Reading the interface between a nanobody and Listeria DnaA

The target is the chromosomal replication initiator DnaA from Listeria, possibly just one domain of it: MQSIEAIWQEALQVVKKNMSKPSYDTWMKSTTAHSLEGNHFIISAPNNFVRDWLEKSYTQFIATILQEITGNTYDVQFIDGEQEEKFEYVTPKNI

The starting binder is a 113-residue nanobody: DVQLQASGGGSVQAGGSLRLSCVASQNISRFPILGWYRQVPGSQRERVALIIVDKLKYAGSVEGRFTISRDNAKNSIYLQMNNLKPEDSAVYYCRAFGFDTYWGQGTQVTVSS

Computed backbone of the complex, before any changes:
């Protein structure tokens, strides 16, 4: 069984053929496979702009590519890899 | 709009060979995934052989017996099927996939014991 990163790198070669080099470099080049949880294939984007664009524009295309590469059907999700887990501290405003 | 015309199916005895052809109305080099799929009645369409960019992939049941190839100058995709088995009987569909997906109309392959 291929690693999730090896699967993702193969998927990126398919995407690269379907985009101009500037578009690929802007939107896809810096993405990585984050995790596979059941049938949820999670992709880390370098920032929230790339995550949002991928989610809106590429979810179905990527899901189909992953199905063709692996033979499995995945629910594809994108996350912002720069986003730290931030605690929402309750900061006293009146102190 | 891309049209795919599949041909080359037929009836053959087990152990025989067939060559499927799929001719596209447009340049196939623009598609990152080209391939052949098959379907028997009552089952899902399954992958048989793919060209994924520069890599060839085969279903385990056909590896060593089937060979996918392409001819960009003729806008054509081929499936050479050797040592055919009754289990290979199906309707075979060619596909070109990128942002859009296009399917051929199918060609029947029937392998008798």
């Amino acid at each position: 069984m291929q690693s999730i990163e090896a699967i993702w790198q193969e998927a990126l070669q398919v995407v690269k053929k379907n985009m101009s080099k500037p578009s690929y470099d802007t939107w896809m080049k810096s993405t990585t496979a984050h995790s596979l949880e059941g049938n949820h294939f999670i992709i880390s984007a370098p920032n929230n702009f790339v995550r949002d664009w991928l989610e809106k524009s590429y979810t179905q295309f990527i899901a189909t590519i992953l199905q063709e590469i692996t033979g499995n059907t995945y629910d594809v999700q994108f996350i912002d890899g720069e986003q730290e887990e931030k605690f929402e501290y309750v900061t006293p405003k009146n102190i | 709009d891309v049209q795919l015309q599949a041909s080359g199916g037929g009836s053959v005895q087990a152990g025989g060979s067939l060559r499927l052809s799929c001719v596209a109305s447009q340049n196939i080099s623009r598609f990152p995934i080209l391939g052949w799929y098959r379907q028997v009645p009552g089952s899902q369409r399954e992958r048989v052989a793919l060209i994924i960019v520069d890599k060839l992939k085969y279903a385990g049941s056909v590896e060593g017996r089937f060979t996918i190839s392409r001819d960009n100058a003729k806008n054509s995709i081929y499936l050479q099927m050797n040592n055919l088995k009754p289990e290979d009987s199906a309707v075979y569909y060619c596909r070109a996939f990128g942002f859009d997906t296009y399917w051929g109309q199918g060609t029947q392959v029937t392998v008798s014991s």

The site is mostly helical. It takes in target residues E10, Q13, V14, K17 and N18, a second stretch with S57, Y58, F61, T64, I65, Q67, E68 and I69, and the loop residue G71. All structures and effects on binding here come from computation, and none is measured. Numbering runs sequentially along each chain, with no antibody scheme. Each candidate is built on and compared with the template, meaning the best design so far.

The first candidate changes R to N at position 30 in CDR1, K to R at position 57 in CDR2, and F to H at position 97 and F to Q at position 99 in CDR3. The starting binder has no reliable placement on the target, so the old contacts are unknown. Where these substitutions are made, predicted affinity slips. The variant cannot be placed reliably either, leaving the drop unexplained.

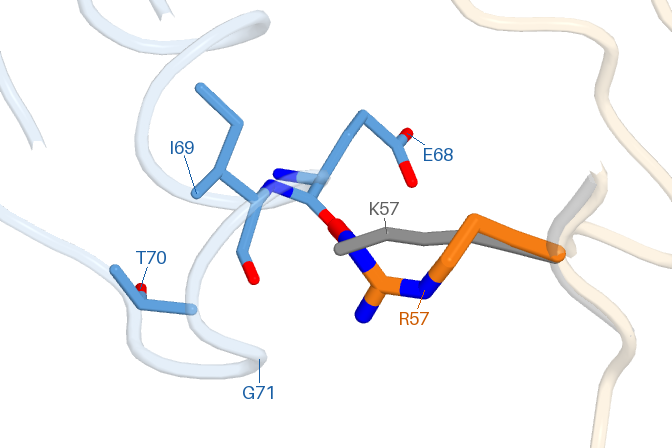
K to R at position 57 near target E68, I69, T70 and G71, with the old binder laid onto the new pose; close-ups show the old side chain gray, the new one orange and the target blue. Dashes in these pictures mark polar contacts in a single prediction; only those that persist from model to model count as bonds in the text.

Next is P to H at position 32, a CDR1 residue whose contacts are likewise unknown. All told, this variant is predicted to bind more weakly. Its position remains uncertain, so there are no contacts to explain why.

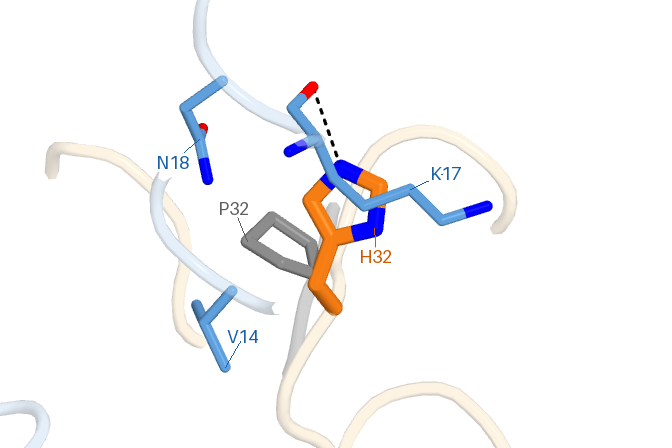
P to H at position 32, with target V14, K17 and N18.

Another candidate changes G to D at position 98 in CDR3, again with no known contacts to start from. Predicted affinity after this substitution stands far above the template's. The binder now settles into a defined pose, with the backbone of D98 hydrogen bonding to target N18. Replacing a flexible glycine may steady the loop, and the carboxylate may suit the surroundings, which include target K17. This becomes the template.

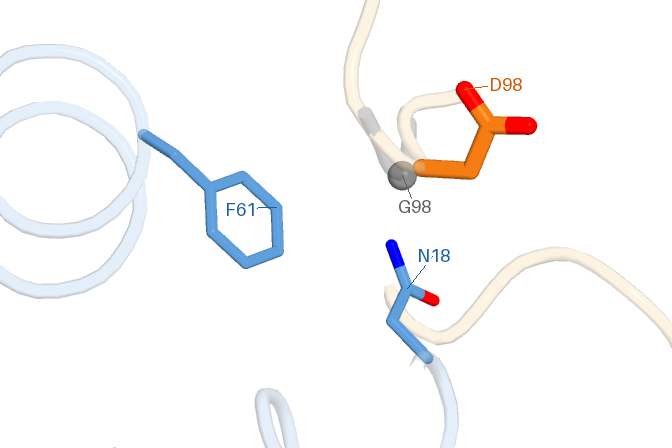
G to D at position 98, with target N18 and F61.

In CDR2, L to R at position 50 replaces a leucine resting against target E68. This leaves the binder's modelled hold about as it was. The arginine forms a salt bridge with E68 and a hydrogen bond to its backbone, while binder R47 moves from that backbone to target G71. Perhaps the new bonds only offset those given up, along with the cost of stripping water from charged groups. The leucine stays.

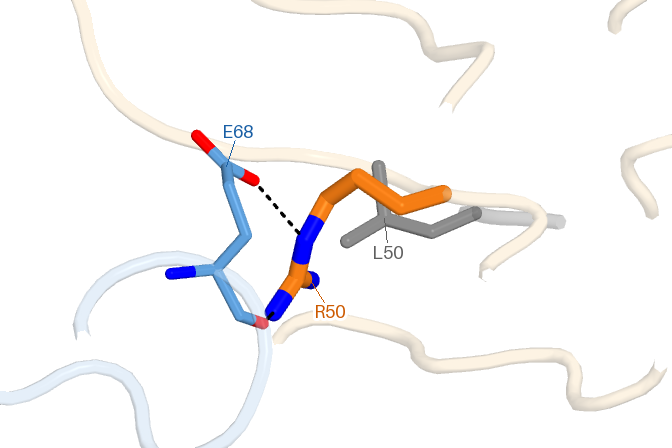
L to R at position 50, with target E68.

R to H at position 30 alters a residue that only grazes target K17 and N18. The predicted effect is that binding gets neither stronger nor weaker. Histidine still brushes K17, and such a peripheral position probably contributes little with either side chain. The template is unchanged.

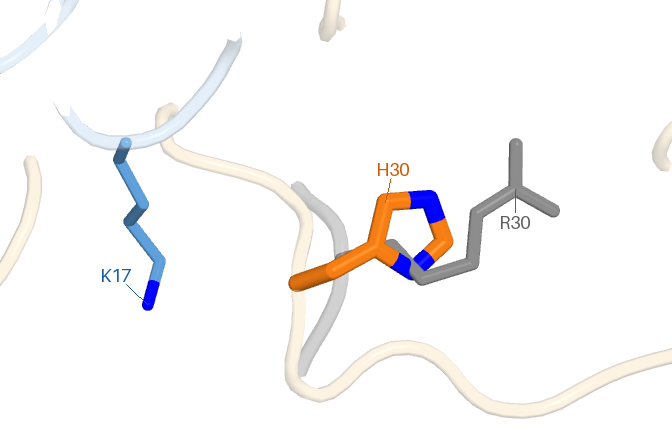
R to H at position 30, with target K17.

D to L at position 98 replaces the aspartate whose backbone bonds to target N18. Where this substitution is made, computed affinity falls sharply. The binder no longer has a dependable pose. Leucine also restricts the backbone more than glycine does, so stiffness alone seems insufficient, and the aspartate's polarity or charge probably matters.

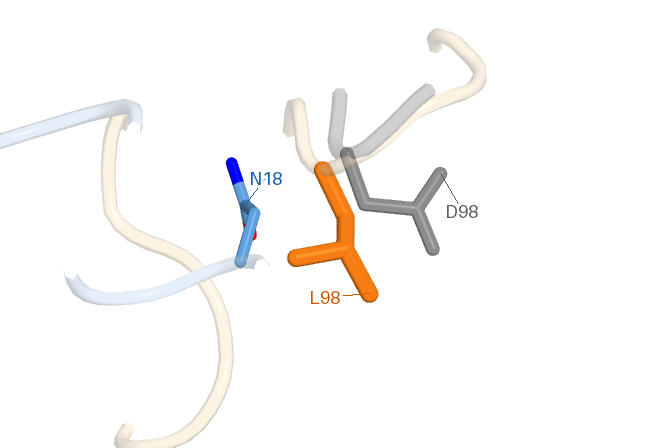
D to L at position 98, with target N18.

P to I at position 32 changes a proline lying against target V14, K17 and N18. All told, the variant is expected to bind about as well as the template. Isoleucine keeps those contacts and reaches target F61 and I65, and binder I52 and V53 gain packing too. However, binder S29 loses its backbone hydrogen bond to K17 and binder I33 leaves V14, so gains and losses may cancel. The proline stays.

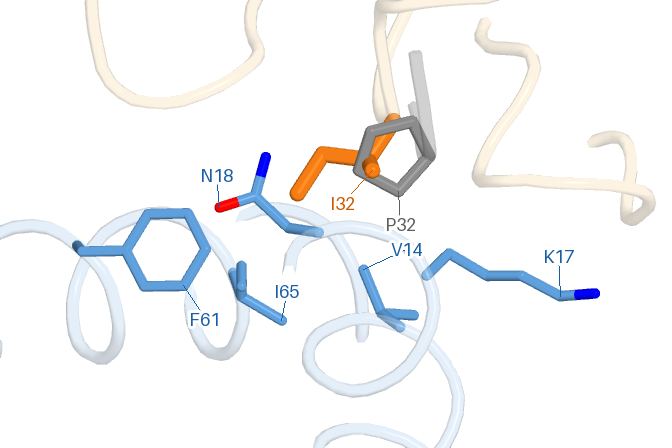
P to I at position 32, with target V14, K17, N18, F61 and I65.

F to I at position 97 swaps out a CDR3 ring that sits against target F61, T64 and I65. Modelled affinity after the substitution stands above the template's. Isoleucine lies against T64 and E68, binder R47 gains a hydrogen bond to the backbone of target Q67, and the bond from binder D98 to N18 disappears. The smaller branched side chain may seat better on this helix, though the contacts alone show no obvious advantage. This is the new template.

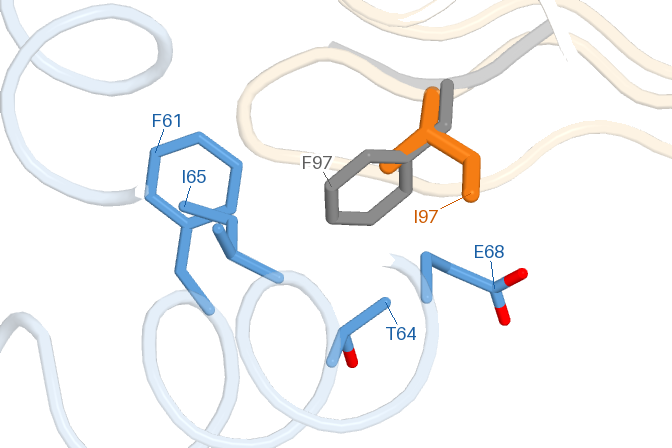
F to I at position 97, with target F61, T64, I65 and E68.

Then comes P to V at position 32, where the proline now touches target V14 and K17. This leaves the predicted hold essentially as it was. Valine adds target N18 and F61, but the binder loses contacts from I33 to V14, R47 to Q67 and I52 to I69. As with isoleucine, local gains seem to be paid for elsewhere, and the template stands.

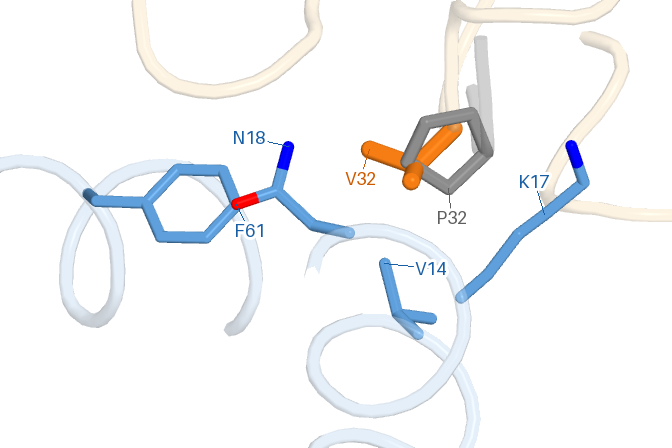
P to V at position 32, with target V14, K17, N18 and F61.

The next candidate combines P to M at position 32, I to K at position 33, K to Y at position 55 and D to M at position 98. In the template, P32 touches target V14 and K17, I33 nestles against V14, I65 and E68, K55 forms a salt bridge with E10, and D98 skims N18 and F61. The likely effect, as modelled, is that binding gets much weaker. No reliable pose survives. Putting a charge against V14 and I65, removing a salt bridge and losing the aspartate are all plausible causes, but they cannot be separated here.

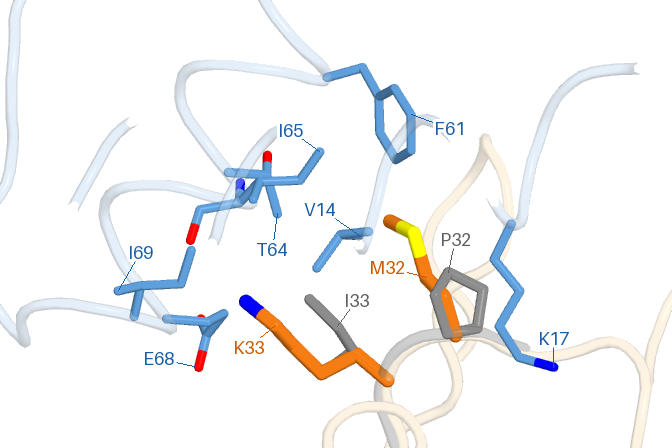
I to K at position 33 and P to M at position 32, laid onto the template's pose, with target residues including V14, K17, I65 and E68.

Another combination is P to V at position 32, I to V at position 33, V to L at position 53 and F to Y at position 99. P32 and I33 have the contacts just described, while V53 lies against target Q13, V14 and K17, and F99 against target Y58 and F61. Where these are made together, predicted affinity drops steeply. Binder V32 and L53 keep the old partners, Y99 adds a hydrogen bond to the backbone of target S57, and D98 regains its bond to N18. But V33 loses V14 and hardly reaches I65 and E68, and binder S29 loses its bond to K17. Shortening position 33 is a reasonable suspect, though it is not tested alone.

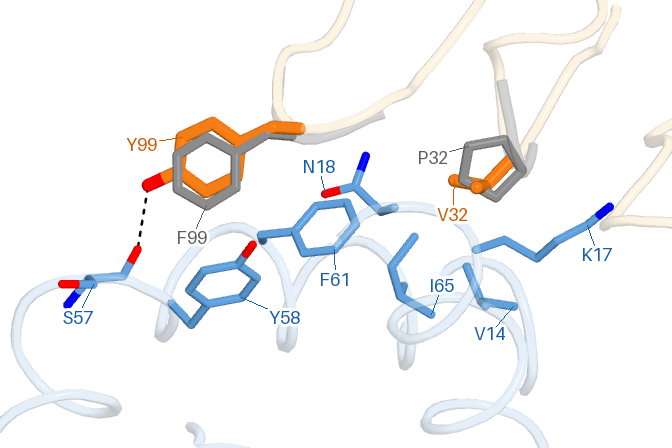
F to Y at position 99 and P to V at position 32, with target residues including V14, K17, S57, Y58 and F61.

Now take R to D at position 30, L to R at position 50, V to L at position 53 and F to Y at position 99. R30 has no lasting target contact, L50 rests on target E68, V53 on Q13, V14 and K17, and F99 on Y58 and F61. All told, this variant is predicted to bind more strongly. Binder D30 brushes K17, R50 makes its salt bridge and hydrogen bond with E68, and L53 keeps the valine's partners. Y99 keeps the aromatic packing and bonds to the S57 backbone, while binder R47 lets go of Q67. Adding polar bonds while retaining most of the packing may explain the gain, but no single substitution can claim it. All four enter the template.

The substitutions at 53 and 99 also appear in the previous candidate, which strengthens the suspicion about its valine at 33.

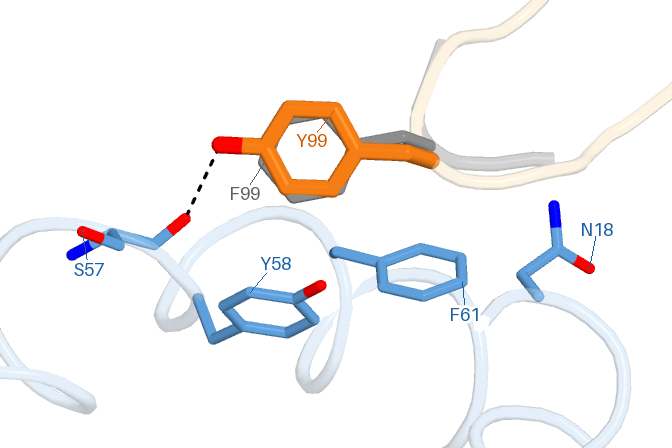
F to Y at position 99, with target N18, S57, Y58 and F61.

D to E at position 54 lengthens a CDR2 residue with no persistent target contact. Computed affinity after the substitution stands level with the template's. Glutamate finds no steady partner either, which probably explains the indifference. The aspartate stays.

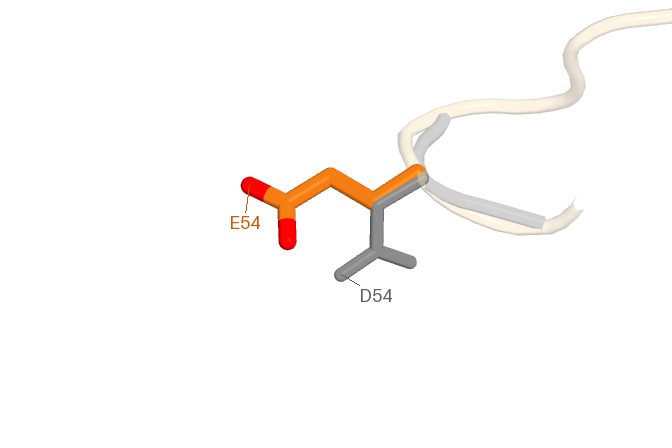
D to E at position 54, with no target residue close enough to draw.

The following candidate has F to L at position 31, I to N at position 33, R to Y at position 95 and Y to K at position 99. F31 grazes target K17, I33 contacts V14, I65 and E68, R95 forms a salt bridge with E68, and Y99 engages S57, Y58 and F61. The set leaves the modelled hold far looser. The binder can no longer be placed with confidence. It gives up hydrophobic packing, a charge pair and an aromatic contact at once, and any of these could be responsible.

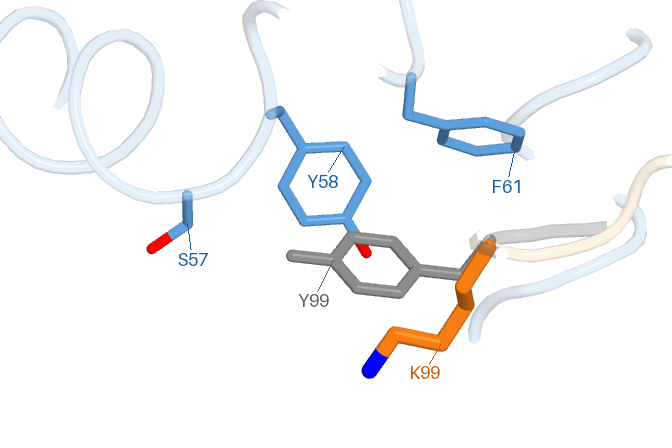
Y to K at position 99, laid onto the template's pose, with target S57, Y58 and F61.

Y to S at position 99 replaces the tyrosine that lies against target Y58 and F61 and bonds to the S57 backbone. The predicted effect is that binding gets weaker. Serine makes only glancing contact with target N18 and F61. It has a hydroxyl too, but apparently needs the ring both to carry that group to S57 and to cover the aromatic patch.

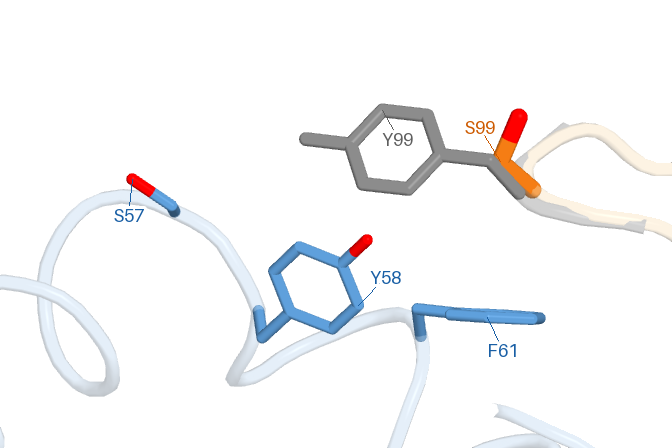
Y to S at position 99, with target S57, Y58 and F61.

L to F at position 53 changes the leucine resting on target Q13, V14 and K17. Where this substitution is made, expected affinity plunges. The pose becomes unreliable. Since valine and leucine both fit here, a rigid ring is probably too bulky for the space against the helix.

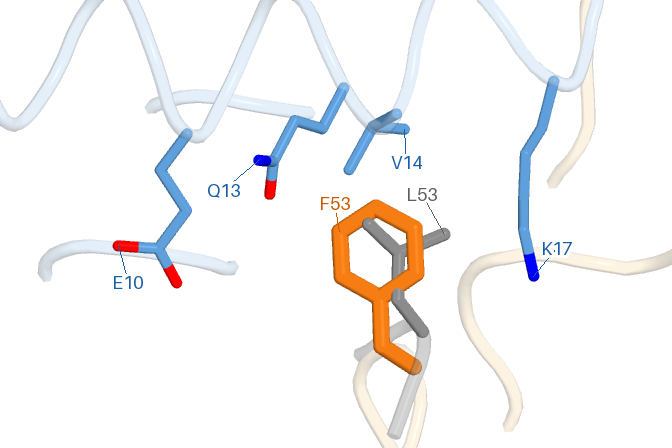
L to F at position 53, with target E10, Q13, V14 and K17.

Next come F to I at position 31, R to F at position 50, R to K at position 95 and D to T at position 98. F31 brushes target K17, both arginines form salt bridges with target E68, and D98 skims N18 and F61. All told, the variant is predicted to bind far more weakly. Binder K95 keeps its salt bridge and T98 the light contacts, but I31 has no steady partner and F50 scarcely meets E68. Binder Y37 stops packing against E68, and R47 shifts from G71 to the E68 backbone. Disruption around E68 and loss of the aspartate could both contribute.

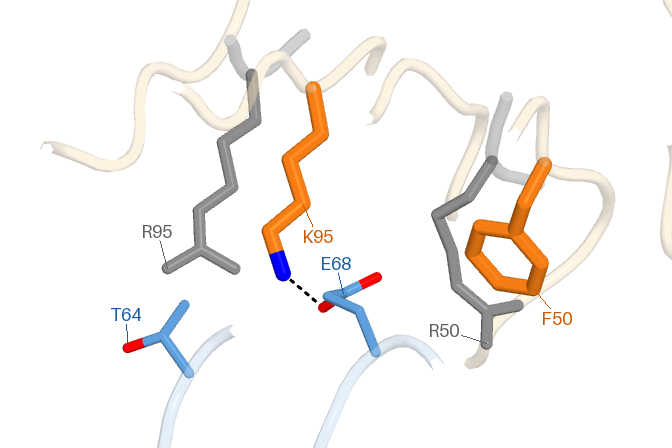
R to K at position 95 and R to F at position 50, with target T64 and E68.

D to N at position 98 turns the carboxylate into an amide, at a residue only lightly touching target N18 and F61. Predicted affinity after the substitution stands below the template's. Asparagine makes the same light contacts, so these do not explain the loss. With shape nearly conserved, the negative charge is the likely difference, consistent with glycine and leucine also faring worse than aspartate.

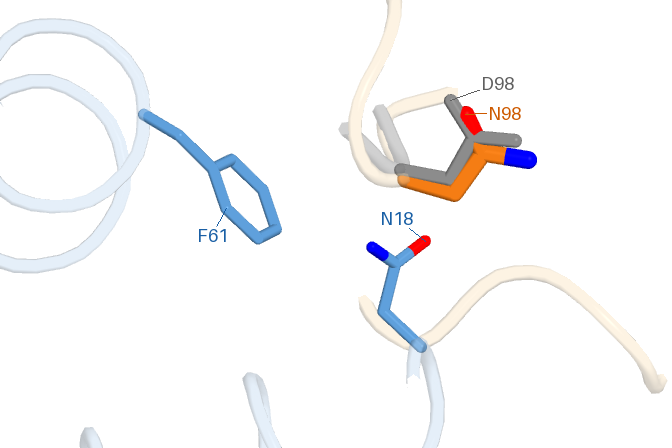
D to N at position 98, with target N18 and F61.

P to Q at position 32 replaces the proline against target V14 and K17. This leaves the computed hold looser than the template's. Glutamine adds N18, and binder R47 and R50 gain packing on target Q67 and E68, but binder S29 loses its bond to K17. That bond also goes with isoleucine at no net cost, so polarity beside V14 seems the better explanation. It fits histidine faring worse too, while valine and isoleucine are tolerated.

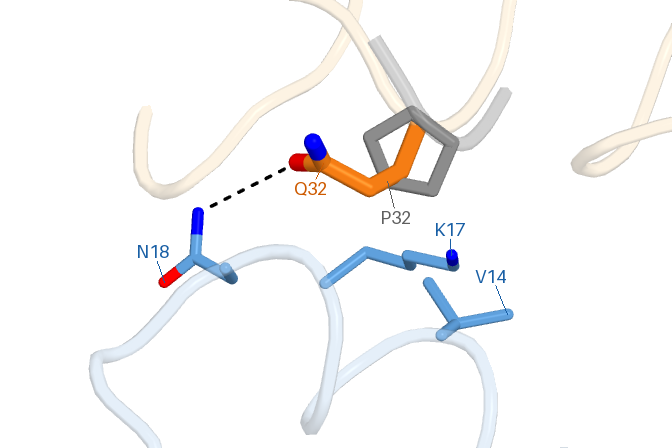
P to Q at position 32, with target V14, K17 and N18.

The best design overall carries D30, R50, L53, I97, D98 and Y99. It is predicted to bind far better than the start, with moderate confidence in the interface: DVQLQASGGGSVQAGGSLRLSCVASQNISDFPILGWYRQVPGSQRERVARIILDKLKYAGSVEGRFTISRDNAKNSIYLQMNNLKPEDSAVYYCRAIDYDTYWGQGTQVTVSS

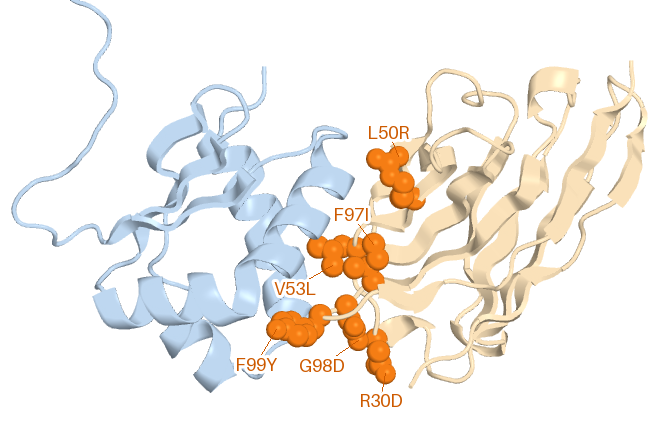
The final complex, with the target pale blue, the binder pale orange and side chains that differ from the start as orange spheres.

For this target, the predictions favor nonpolar side chains of moderate size over the helical surface. That means proline, valine or isoleucine at binder position 32 against V14 and K17, isoleucine at 33 against V14 and I65, leucine or valine at 53 against Q13, V14 and K17, and isoleucine at 97 against T64 and E68. Position 99 wants an aromatic ring against Y58 and F61, with tyrosine also reaching the S57 backbone. Position 98 wants aspartate, despite its slight direct contact.

Polar contacts surround this packing. Target E68 is the hub, engaged by binder Y37, R50 and R95, with I52 lying against it and I69, although arginine at 50 brings no predicted gain alone. Binder K55 pairs with target E10, S29 bonds to K17, and K57 and R47 bond to the backbones of I69 and G71. Positions 30 and 54 look more forgiving.

The predictions argue against polar residues at 32, phenylalanine at 53 or 97, a small residue at 99 and losing the charge at 98. Shortening I33 or making it polar also looks risky, though that evidence comes only from combined substitutions.